Reading the interface between an antibody Fv and SpaK

The target is SpaK, a type III secretion system chaperone from Pseudomonas. Its site combines a helical stretch and the loop that follows it, a second nearby loop, and a helical region toward the end of the chain. The reported structures and binding changes are predictions of a computational model, not experimental observations.

Target sequence: MQNIDIASLLREALTLSGCSDKQIGTFDGHSTIELELTSLPAINIGVVDNDLWFWSGLIETGDMLLAHRSEDLLRFLMRGCAFARTEQMQLVETNGMLEVRVMLADSACADAASLADTVDAYLTALTSLCDLVRQ

Starting antibody: VH: QVQLVQSGAEVKKPGASVKVSCKASGYTVKDQPINWVRQAPGQGLEWMGNIILGNGDTNYNEKFKNRVTMTRDTSTSTVYMELSSLRSEDTAVYYCARSDGQRLEYWGQGTLVTVSS VL: DIVMTQSPDSLAVSLGERATINCKSSQSIYALLNDKDNLTWYQQKPGQPPKLLIYWASTRASGVPDRFSGSGSGTDFTLTISSLQAEDVAVYYCQNYRIRGVTFGGGTKVEIK

The two are predicted to dock like this:
Amino acid sequence: MQNIDIASLLREALTLSGCSDKQIGTFDGHSTIELELTSLPAINIGVVDNDLWFWSGLIETGDMLLAHRSEDLLRFLMRGCAFARTEQMQLVETNGMLEVRVMLADSACADAASLADTVDAYLTALTSLCDLVRQ
Amino acid sequence: QVQLVQSGAEVKKPGASVKVSCKASGYTVKDQPINWVRQAPGQGLEWMGNIILGNGDTNYNEKFKNRVTMTRDTSTSTVYMELSSLRSEDTAVYYCARSDGQRLEYWGQGTLVTVSS
Amino acid sequence: DIVMTQSPDSLAVSLGERATINCKSSQSIYALLNDKDNLTWYQQKPGQPPKLLIYWASTRASGVPDRFSGSGSGTDFTLTISSLQAEDVAVYYCQNYRIRGVTFGGGTKVEIK
Repeated sequence: MQNIDIASLLREALTLSGCSDKQIGTFDGHSTIELELTSLPAINIGVVDNDLWFWSGLIETGDMLLAHRSEDLLRFLMRGCAFARTEQMQLVETNGMLEVRVMLADSACADAASLADTVDAYLTALTSLCDLVRQ
Repeated sequence: QVQLVQSGAEVKKPGASVKVSCKASGYTVKDQPINWVRQAPGQGLEWMGNIILGNGDTNYNEKFKNRVTMTRDTSTSTVYMELSSLRSEDTAVYYCARSDGQRLEYWGQGTLVTVSS
Repeated sequence: DIVMTQSPDSLAVSLGERATINCKSSQSIYALLNDKDNLTWYQQKPGQPPKLLIYWASTRASGVPDRFSGSGSGTDFTLTISSLQAEDVAVYYCQNYRIRGVTFGGGTKVEIK
């Protein structure tokens, strides 16, 4: 996917999802796009090596989080992810933060309606992850 | 003001096709879908599908997927709905309606399609 | 697939009295991206296309009188006409909009008793 197409595709997808012009704002088109949300971590969106990625910071990691939540997190990942290229989301520890990442399947961002569906599915998954880590 | 003007009433025989037009005029946002909704006599509203005027992308209700085709002509701001293999139960008023976000704010006047032998 | 179920099928109310129409979705229609319930109400009079009344569950469309109000959340929604007028005789539809699937309730006919 070309960088100049991603900002336009995302704007169209958000418009189809009922976001106002005020909510959509202005996108750079060539850098990481960040979608701010009311009660969830932001969605970061970017292109790496011609692949479209979503990612969000979840919570600070620590030995106690992993000791208590590792099984739940692993079971979440094992359920799979239909919009992911690899059919699974990824969990990564970065700078003391637990972060979720997903590289989108081509079908997940083929057009604006598909990308709108993918954003909705990602938010649903993000809600589940936040519930798991915040117990 | 946004207006949606539809083509006139049609009388068709079973097995034929009908093509209804919907012309958007006034202030029009090309990225908003134009939806097709039908209503059989004395019955409720039934969504058939939509088309985005600007790029021609379509989404069809599975019930109609094999019989409906939606197309557009951007130069005239017109969309078309073609329904094939008509049967008597396809007798209905067919509406076009433009989304404004997640709601159908602007509706055409409706086109009566009558299917009879 | 989301199923929208309206009740009652018909309702007779005296002029100036309150009319209450219920709509239930088969699953939550809360839109996380929009932080709102994606539930819309339409009014349809005989021989006319539907007219938008309420969107996002409780927001009145431009030009809709104050006597119309929407409420509810999640799966259970209500349209209320606080003081029924003669011109409010119509069929009312609830609706959930998704780009790939627009779903209407079966409609509620409101009549004067």

Antibody residues carry HC for heavy chain or LC for light chain, while unlabeled residues belong to the target. Numbering is sequential along each chain and follows no antibody numbering scheme.

At the start, HC P33 and HC I52 rest on L16, and HC Q102 hydrogen bonds to its backbone. LC L32 and LC L33 cover L123, LC D35 lies against T38, and LC R100 forms salt bridges with D111 and D117. This antibody is the current lead until a design outranks it.

As a result of HC N55->S, HC G101->Q and LC N34->F, predicted affinity increases. In CDR-H2, the shorter serine keeps the asparagine's hydrogen bond to E12. HC position 101 in CDR-H3 only grazes the target, before and after. In CDR-L1, LC F34 trades a hydrogen bond to the S17 backbone for packing across S17, G18 and C19, where the lack of a glycine side chain plausibly leaves room for a ring. HC D31 also gains contact with T15 and LC L32 with T124, although LC L33 leaves C19 and HC D57 approaches the like-charged E12. No single change can take the credit, and all three are carried forward in the current lead.

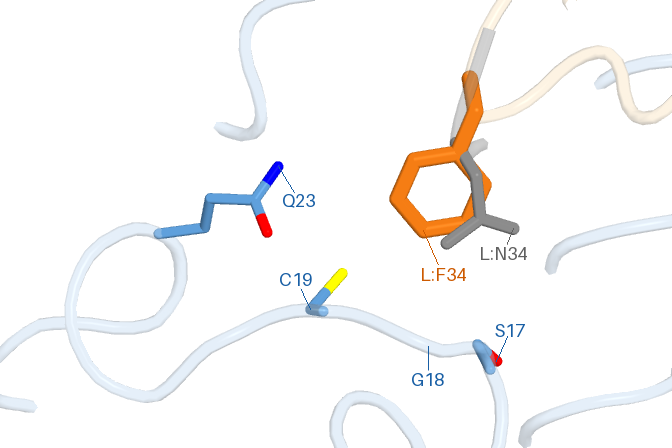
LC N34->F beside S17, G18, C19 and Q23, with the old side chain gray, the new one orange and target residues blue. Only one of the repeated predictions is pictured each time, with dashes for its possible hydrogen bonds; some don't hold up in repeat predictions, and the text doesn't count them.

Once HC D31->L and HC Q101->H are made, the predicted interaction is severely undermined. In the current lead, HC D31 of CDR-H1 packs on T15 near E12, and HC Q101 brushes G18 and S20. Removing a negative charge near a glutamate looks sensible, but the model finds no reliable placement for this antibody. Without new contacts to inspect, either change could be responsible.

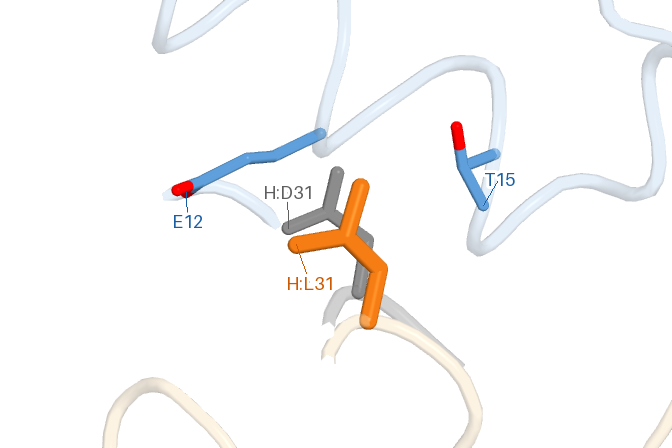
HC D31->L with target residues E12 and T15.

The combination of HC Q32->L, LC D35->T and LC R100->Y is expected to weaken binding greatly. HC Q32 in CDR-H1 has only a glancing contact with T15, but the other residues do more. LC D35 in CDR-L1 packs on T38 and hydrogen bonds to S39. LC R100 in CDR-L3 pairs with D111 and D117, packs on A113 and hydrogen bonds to S114. Both charged side chains disappear together, which may explain why no dependable complex emerges.

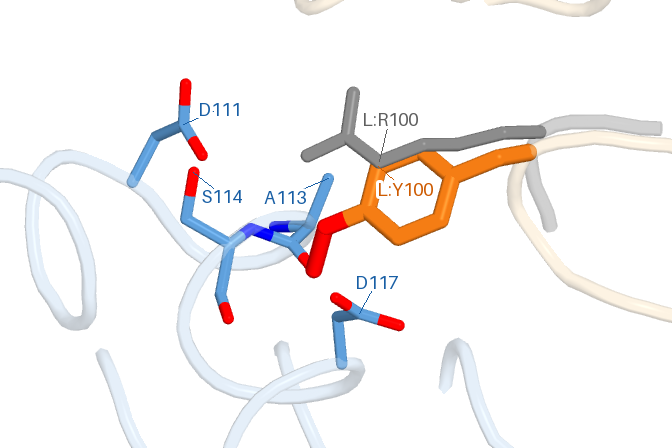
LC R100->Y with target residues D111, A113, S114 and D117.

If HC I52->Y, HC Q102->M and LC D35->E are engineered into the current lead, the target is predicted to find it a much looser partner. Tyrosine adds bulk where HC I52 meets L16, and methionine cannot reproduce the hydrogen bonds from HC Q102 to the backbone of L16 and S17. Glutamate keeps the charge of LC D35 but extends its reach. The binding arrangement becomes too uncertain to separate these effects.

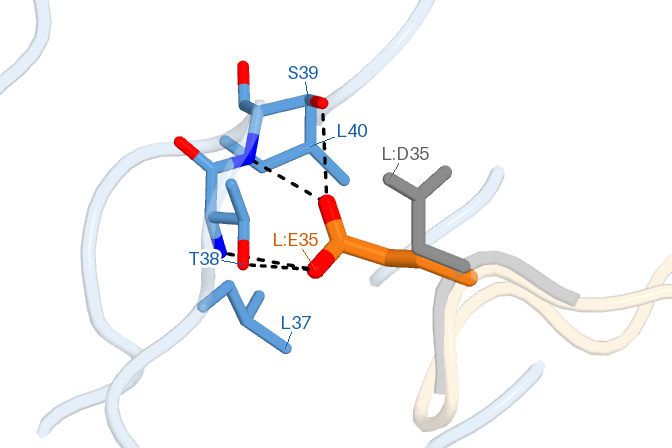
LC D35->E with target residues L37, T38, S39 and L40.

The modeled complex suggests that LC D35->Y, versus the current lead, sharply loosens binding. Here the change stands alone, so the loss belongs to this position. A large ring replaces the compact carboxylate beside T38 and S39, and the antibody no longer docks convincingly. Crowding or loss of the S39 hydrogen bond could account for this.

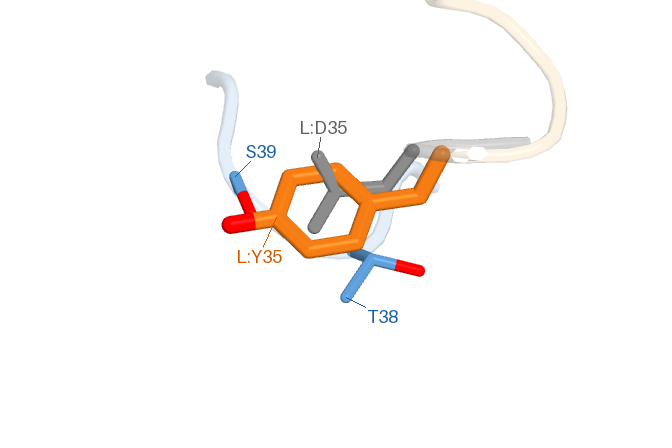
LC D35->Y with target residues T38 and S39.

As a result of LC D35->G, predicted affinity falls steeply. Again there is no trustworthy pose. Glycine cannot crowd the target, so bulk alone does not explain the sensitivity of this position. A reading that fits every substitution here is that aspartate supplies a particular combination of length and polarity, engaging T38 and S39 and perhaps supporting the shape of CDR-L1.

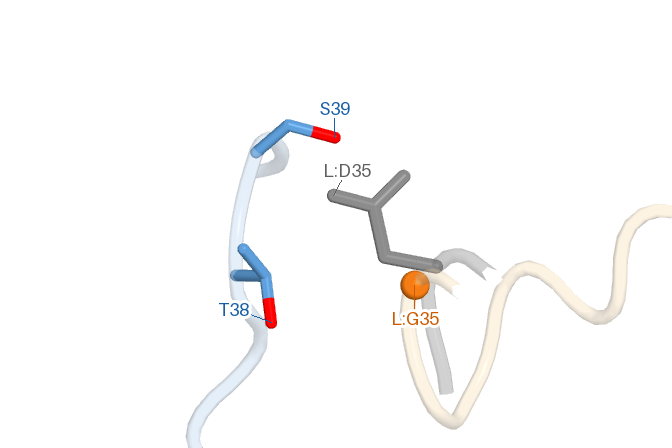
LC D35->G with target residues T38 and S39.

Once LC L33->F, LC F34->M and LC D35->T are made, the modeled interaction is badly undermined. These consecutive CDR-L1 residues span much of the site in the current lead: LC L33 touches S17 and L123, LC F34 covers S17 through C19, and LC D35 reaches the T38 loop. The variant's position on the target is unresolved. Losing the aspartate could be enough, so this says little about the other two changes.

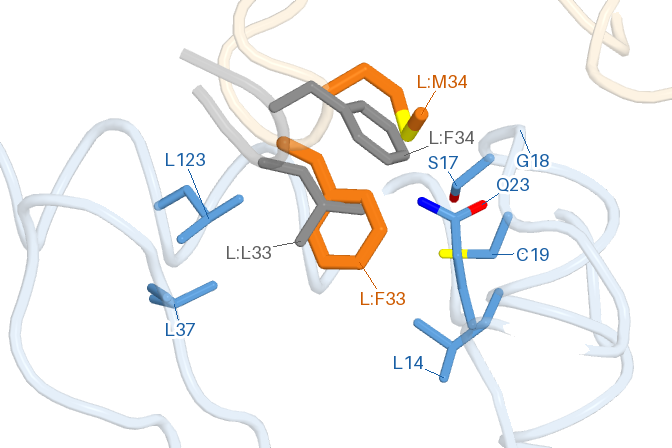
LC L33->F and LC F34->M with target residues including S17, G18, C19 and L123.

Pairing HC S55->P with LC F34->L is expected to leave binding about as is. Proline loses the hydrogen bond to E12 and makes no lasting target contact. Leucine still packs on G18 and C19 but gives up S17. Meanwhile, HC Q102 gains packing on G18, LC L33 regains C19, and HC D31 leaves T15. The gains may offset the losses, and neither the E12 hydrogen bond nor the aromatic ring appears indispensable. The current lead is kept.

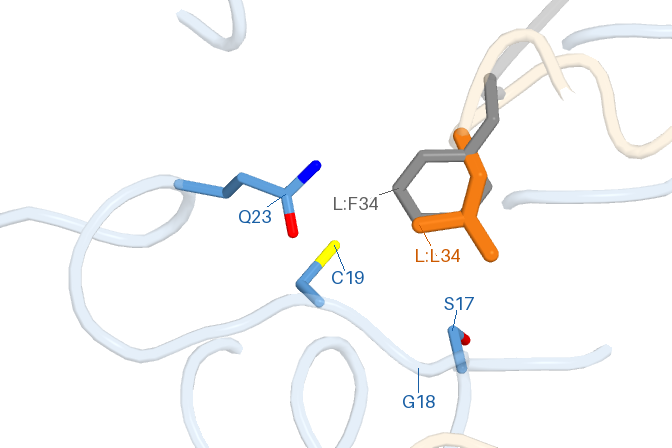
LC F34->L with target residues S17, G18, C19 and Q23.

If LC D35->Q and LC R100->Y are engineered in, the target is expected to find the antibody a far looser partner. Glutamine can hydrogen bond but is longer than the aspartate at S39 and uncharged, while tyrosine cannot form the arginine's salt bridges. The model cannot settle on a complex. Because both designs containing LC Y100 also replace LC D35, the tyrosine's own effect remains unknown.

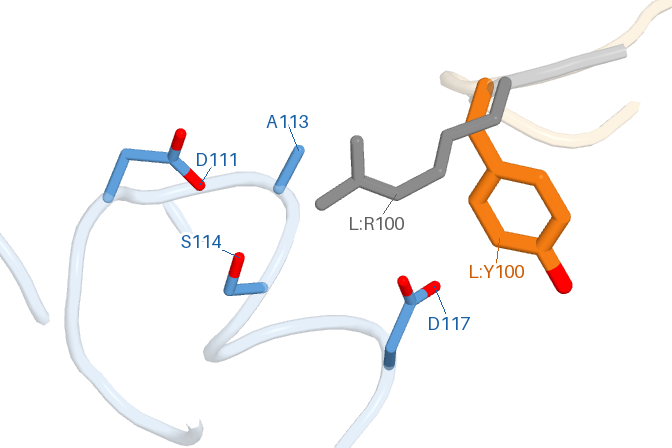
LC R100->Y laid onto the earlier design's pose, with target residues D111, A113, S114 and D117.

The modeled complex suggests that LC R100->H leaves binding essentially unchanged. Histidine retains a hydrogen bond to D117 in place of the arginine's salt bridges and its contacts with A113 and S114. HC Q101 and HC Q102 both gain packing on G18, which may compensate. The arginine's network thus seems less essential than it looks, perhaps because exposed charges interact nearly as well with water. The current lead keeps LC R100.

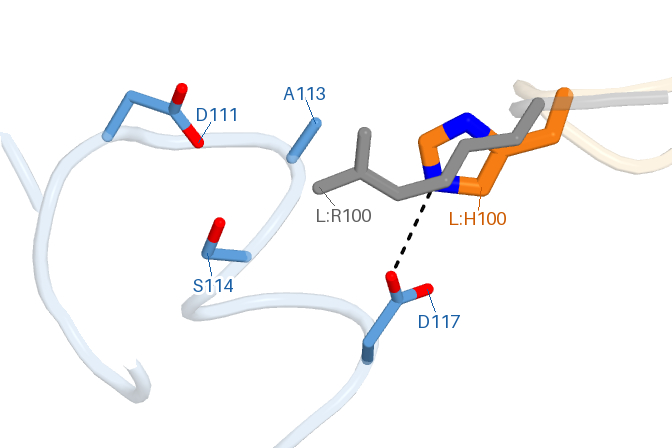
LC R100->H with target residues D111, A113, S114 and D117.

As a result of HC Q102->S and LC L32->D, computed affinity decreases greatly. Serine may be too short to cover S17 as the CDR-H3 glutamine does. Aspartate puts a charge where the CDR-L1 leucine packs on L123 and T124, and burying a carboxylate against a nonpolar surface is generally costly. Both explanations are tentative, since the changes come together and yield no credible pose.

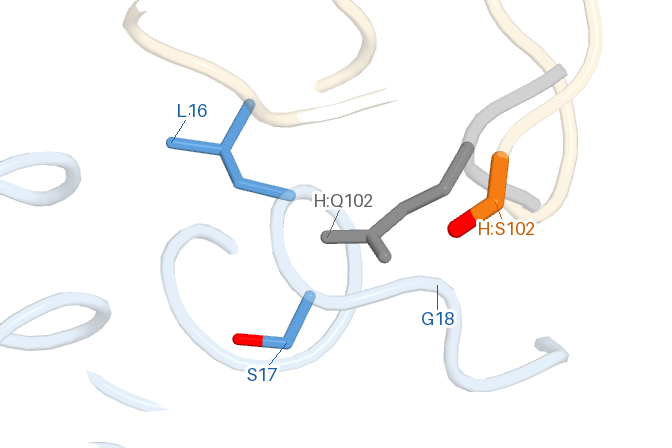
HC Q102->S with target residues L16, S17 and G18.

Once HC Q102->L is made, the predicted interaction is strengthened. The glutamine's hydrogen bonds to the backbone of L16 and S17 give way to leucine packing on S17 and G18. This change is isolated, so the gain is its own. A compact, branched nonpolar side chain probably fits this helix end well and avoids the cost of stripping water from an amide. The design becomes the current lead.

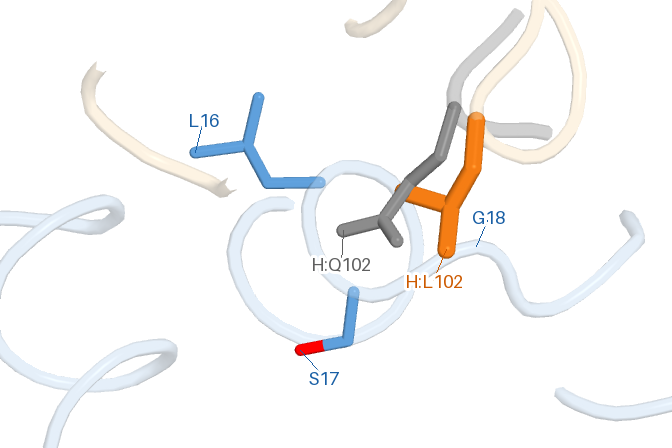
HC Q102->L with target residues L16, S17 and G18.

Combining HC Y27->S with LC F34->G is expected to weaken binding drastically. In the current lead, HC Y27 of CDR-H1 hydrogen bonds to D21, a distance serine is unlikely to span. Glycine removes the side chain covering S17, G18 and C19, whereas the leucine tried earlier kept part of that cover. No well-defined complex remains, and either truncation may be the cause.

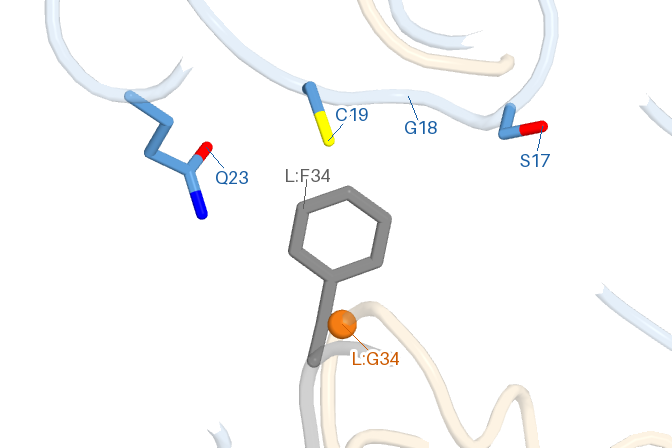
LC F34->G with target residues S17, G18, C19 and Q23.

If HC I52->V and LC I99->V are engineered in, the target is predicted to find the antibody a tighter partner. Each change removes one carbon. In CDR-H2, HC V52 keeps the isoleucine's packing on E12 but releases L16. In CDR-L3, LC V99 touches L16 and A116 as well as the original A113. A smaller side chain reaching more of the target suggests that the surfaces settle closer together, though the individual contributions are unknown. Both valines enter the current lead.

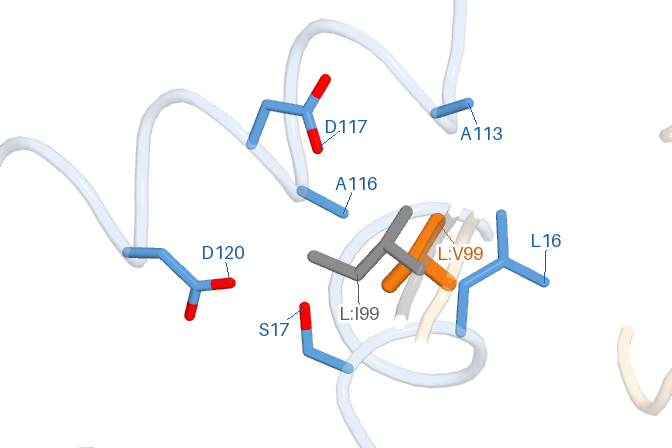
LC I99->V with target residues including L16, A113 and A116.

The modeled complex suggests that HC V29->N, HC Q32->E and LC G101->T together make little difference to binding. In CDR-H1, HC N29 adds a hydrogen bond to D21 where valine had no persistent contact, and HC E32 packs on T15 just as glutamine does. LC position 101 in CDR-L3 stays clear of the target either way. The new bond brings no net gain, possibly because it merely replaces one to water, and the current lead stands.

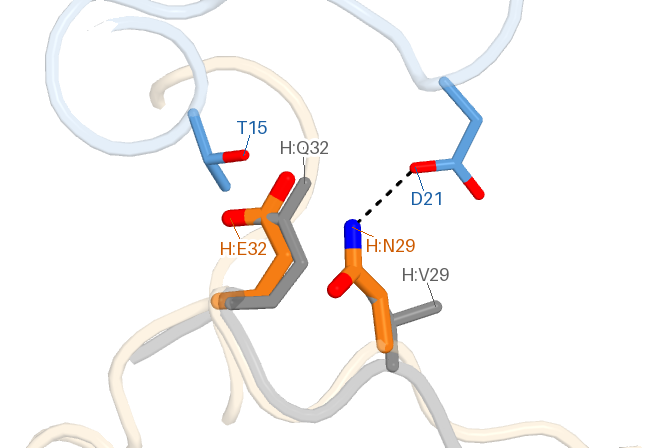
HC Q32->E and HC V29->N with target residues T15 and D21.

As a result of HC K30->T and LC A31->K, predicted affinity roughly holds. HC position 30 in CDR-H1 has no stable target contact with either residue. In CDR-L1, lysine reaches D120 and forms a salt bridge unavailable to alanine. LC L32 also regains T124 and LC R100 regains its pairing with D111, both absent from the current lead. The contacts do not explain the lack of improvement, and the changes are not carried forward.

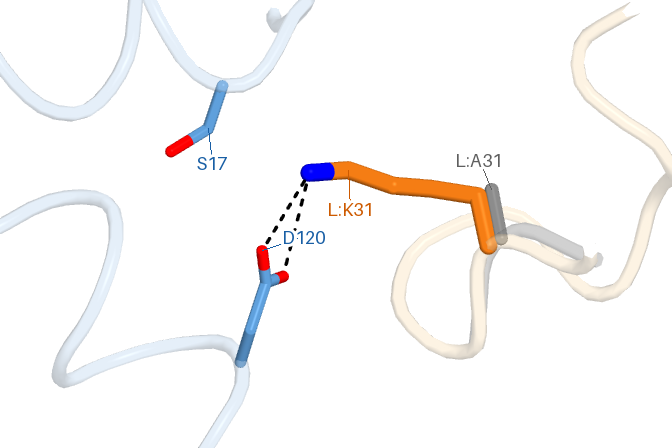
LC A31->K with target residues S17 and D120.

Once HC V52->I and HC S55->N are made, the predicted interaction is undermined. Both restore starting residues in CDR-H2, and their direct contacts look the same: HC I52 packs on E12 and HC N55 hydrogen bonds to it. The losses appear in CDR-H1, where HC D31 moves off E12 and HC Q32 leaves T15. One or both of the larger side chains may hold the heavy chain away from this helix. The current lead keeps the smaller pair.

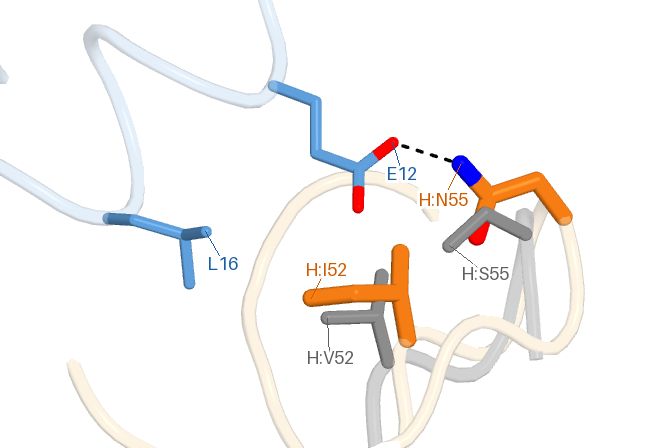
HC V52->I and HC S55->N with target residues E12 and L16.

The best design overall carries HC I52->V, HC N55->S, HC G101->Q, HC Q102->L, LC N34->F and LC I99->V. It is predicted to bind far better than the starting antibody, and its interface is modeled with confidence.

Final antibody: VH: QVQLVQSGAEVKKPGASVKVSCKASGYTVKDQPINWVRQAPGQGLEWMGNIVLGSGDTNYNEKFKNRVTMTRDTSTSTVYMELSSLRSEDTAVYYCARSDQLRLEYWGQGTLVTVSS VL: DIVMTQSPDSLAVSLGERATINCKSSQSIYALLFDKDNLTWYQQKPGQPPKLLIYWASTRASGVPDRFSGSGSGTDFTLTISSLQAEDVAVYYCQNYRVRGVTFGGGTKVEIK

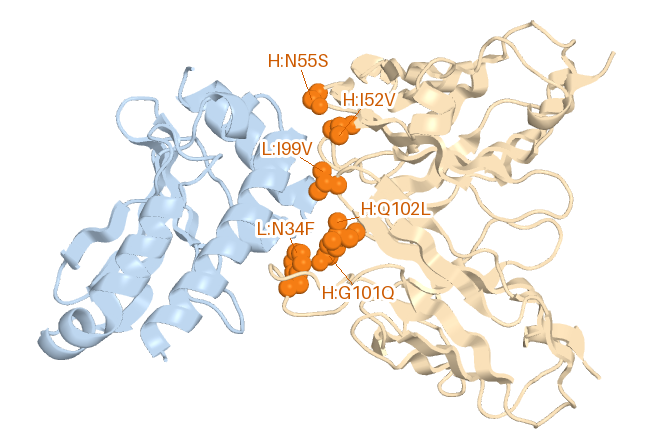
The whole final complex, with the target pale blue, the antibody pale orange and side chains that differ from the start as orange spheres.

For this target, the predictions favor nonpolar cover over L16 through C19 and the neighboring helical surface. That means leucine at HC 102, phenylalanine or perhaps leucine at LC 34, and valine at LC 99, with HC P33 retained on L16 and LC L32 and LC L33 on L123. Beside E12, they favor the compact pair HC V52 and HC S55. The clearest polar requirement is LC D35 at T38 and S39, since every design replacing it fares far worse. LC 100 accepts arginine or histidine facing D117.

The predictions argue against replacing LC D35, and more tentatively against putting a charge on L123 or truncating HC Y27 and LC F34, as those changes are only tested in combinations. Added polar contacts to D21 or D120 show no net benefit, and the like charges near E12 are tolerated. The modeled gains come with closer-fitting side chains at the center of the site while the aspartate at its edge stays in place.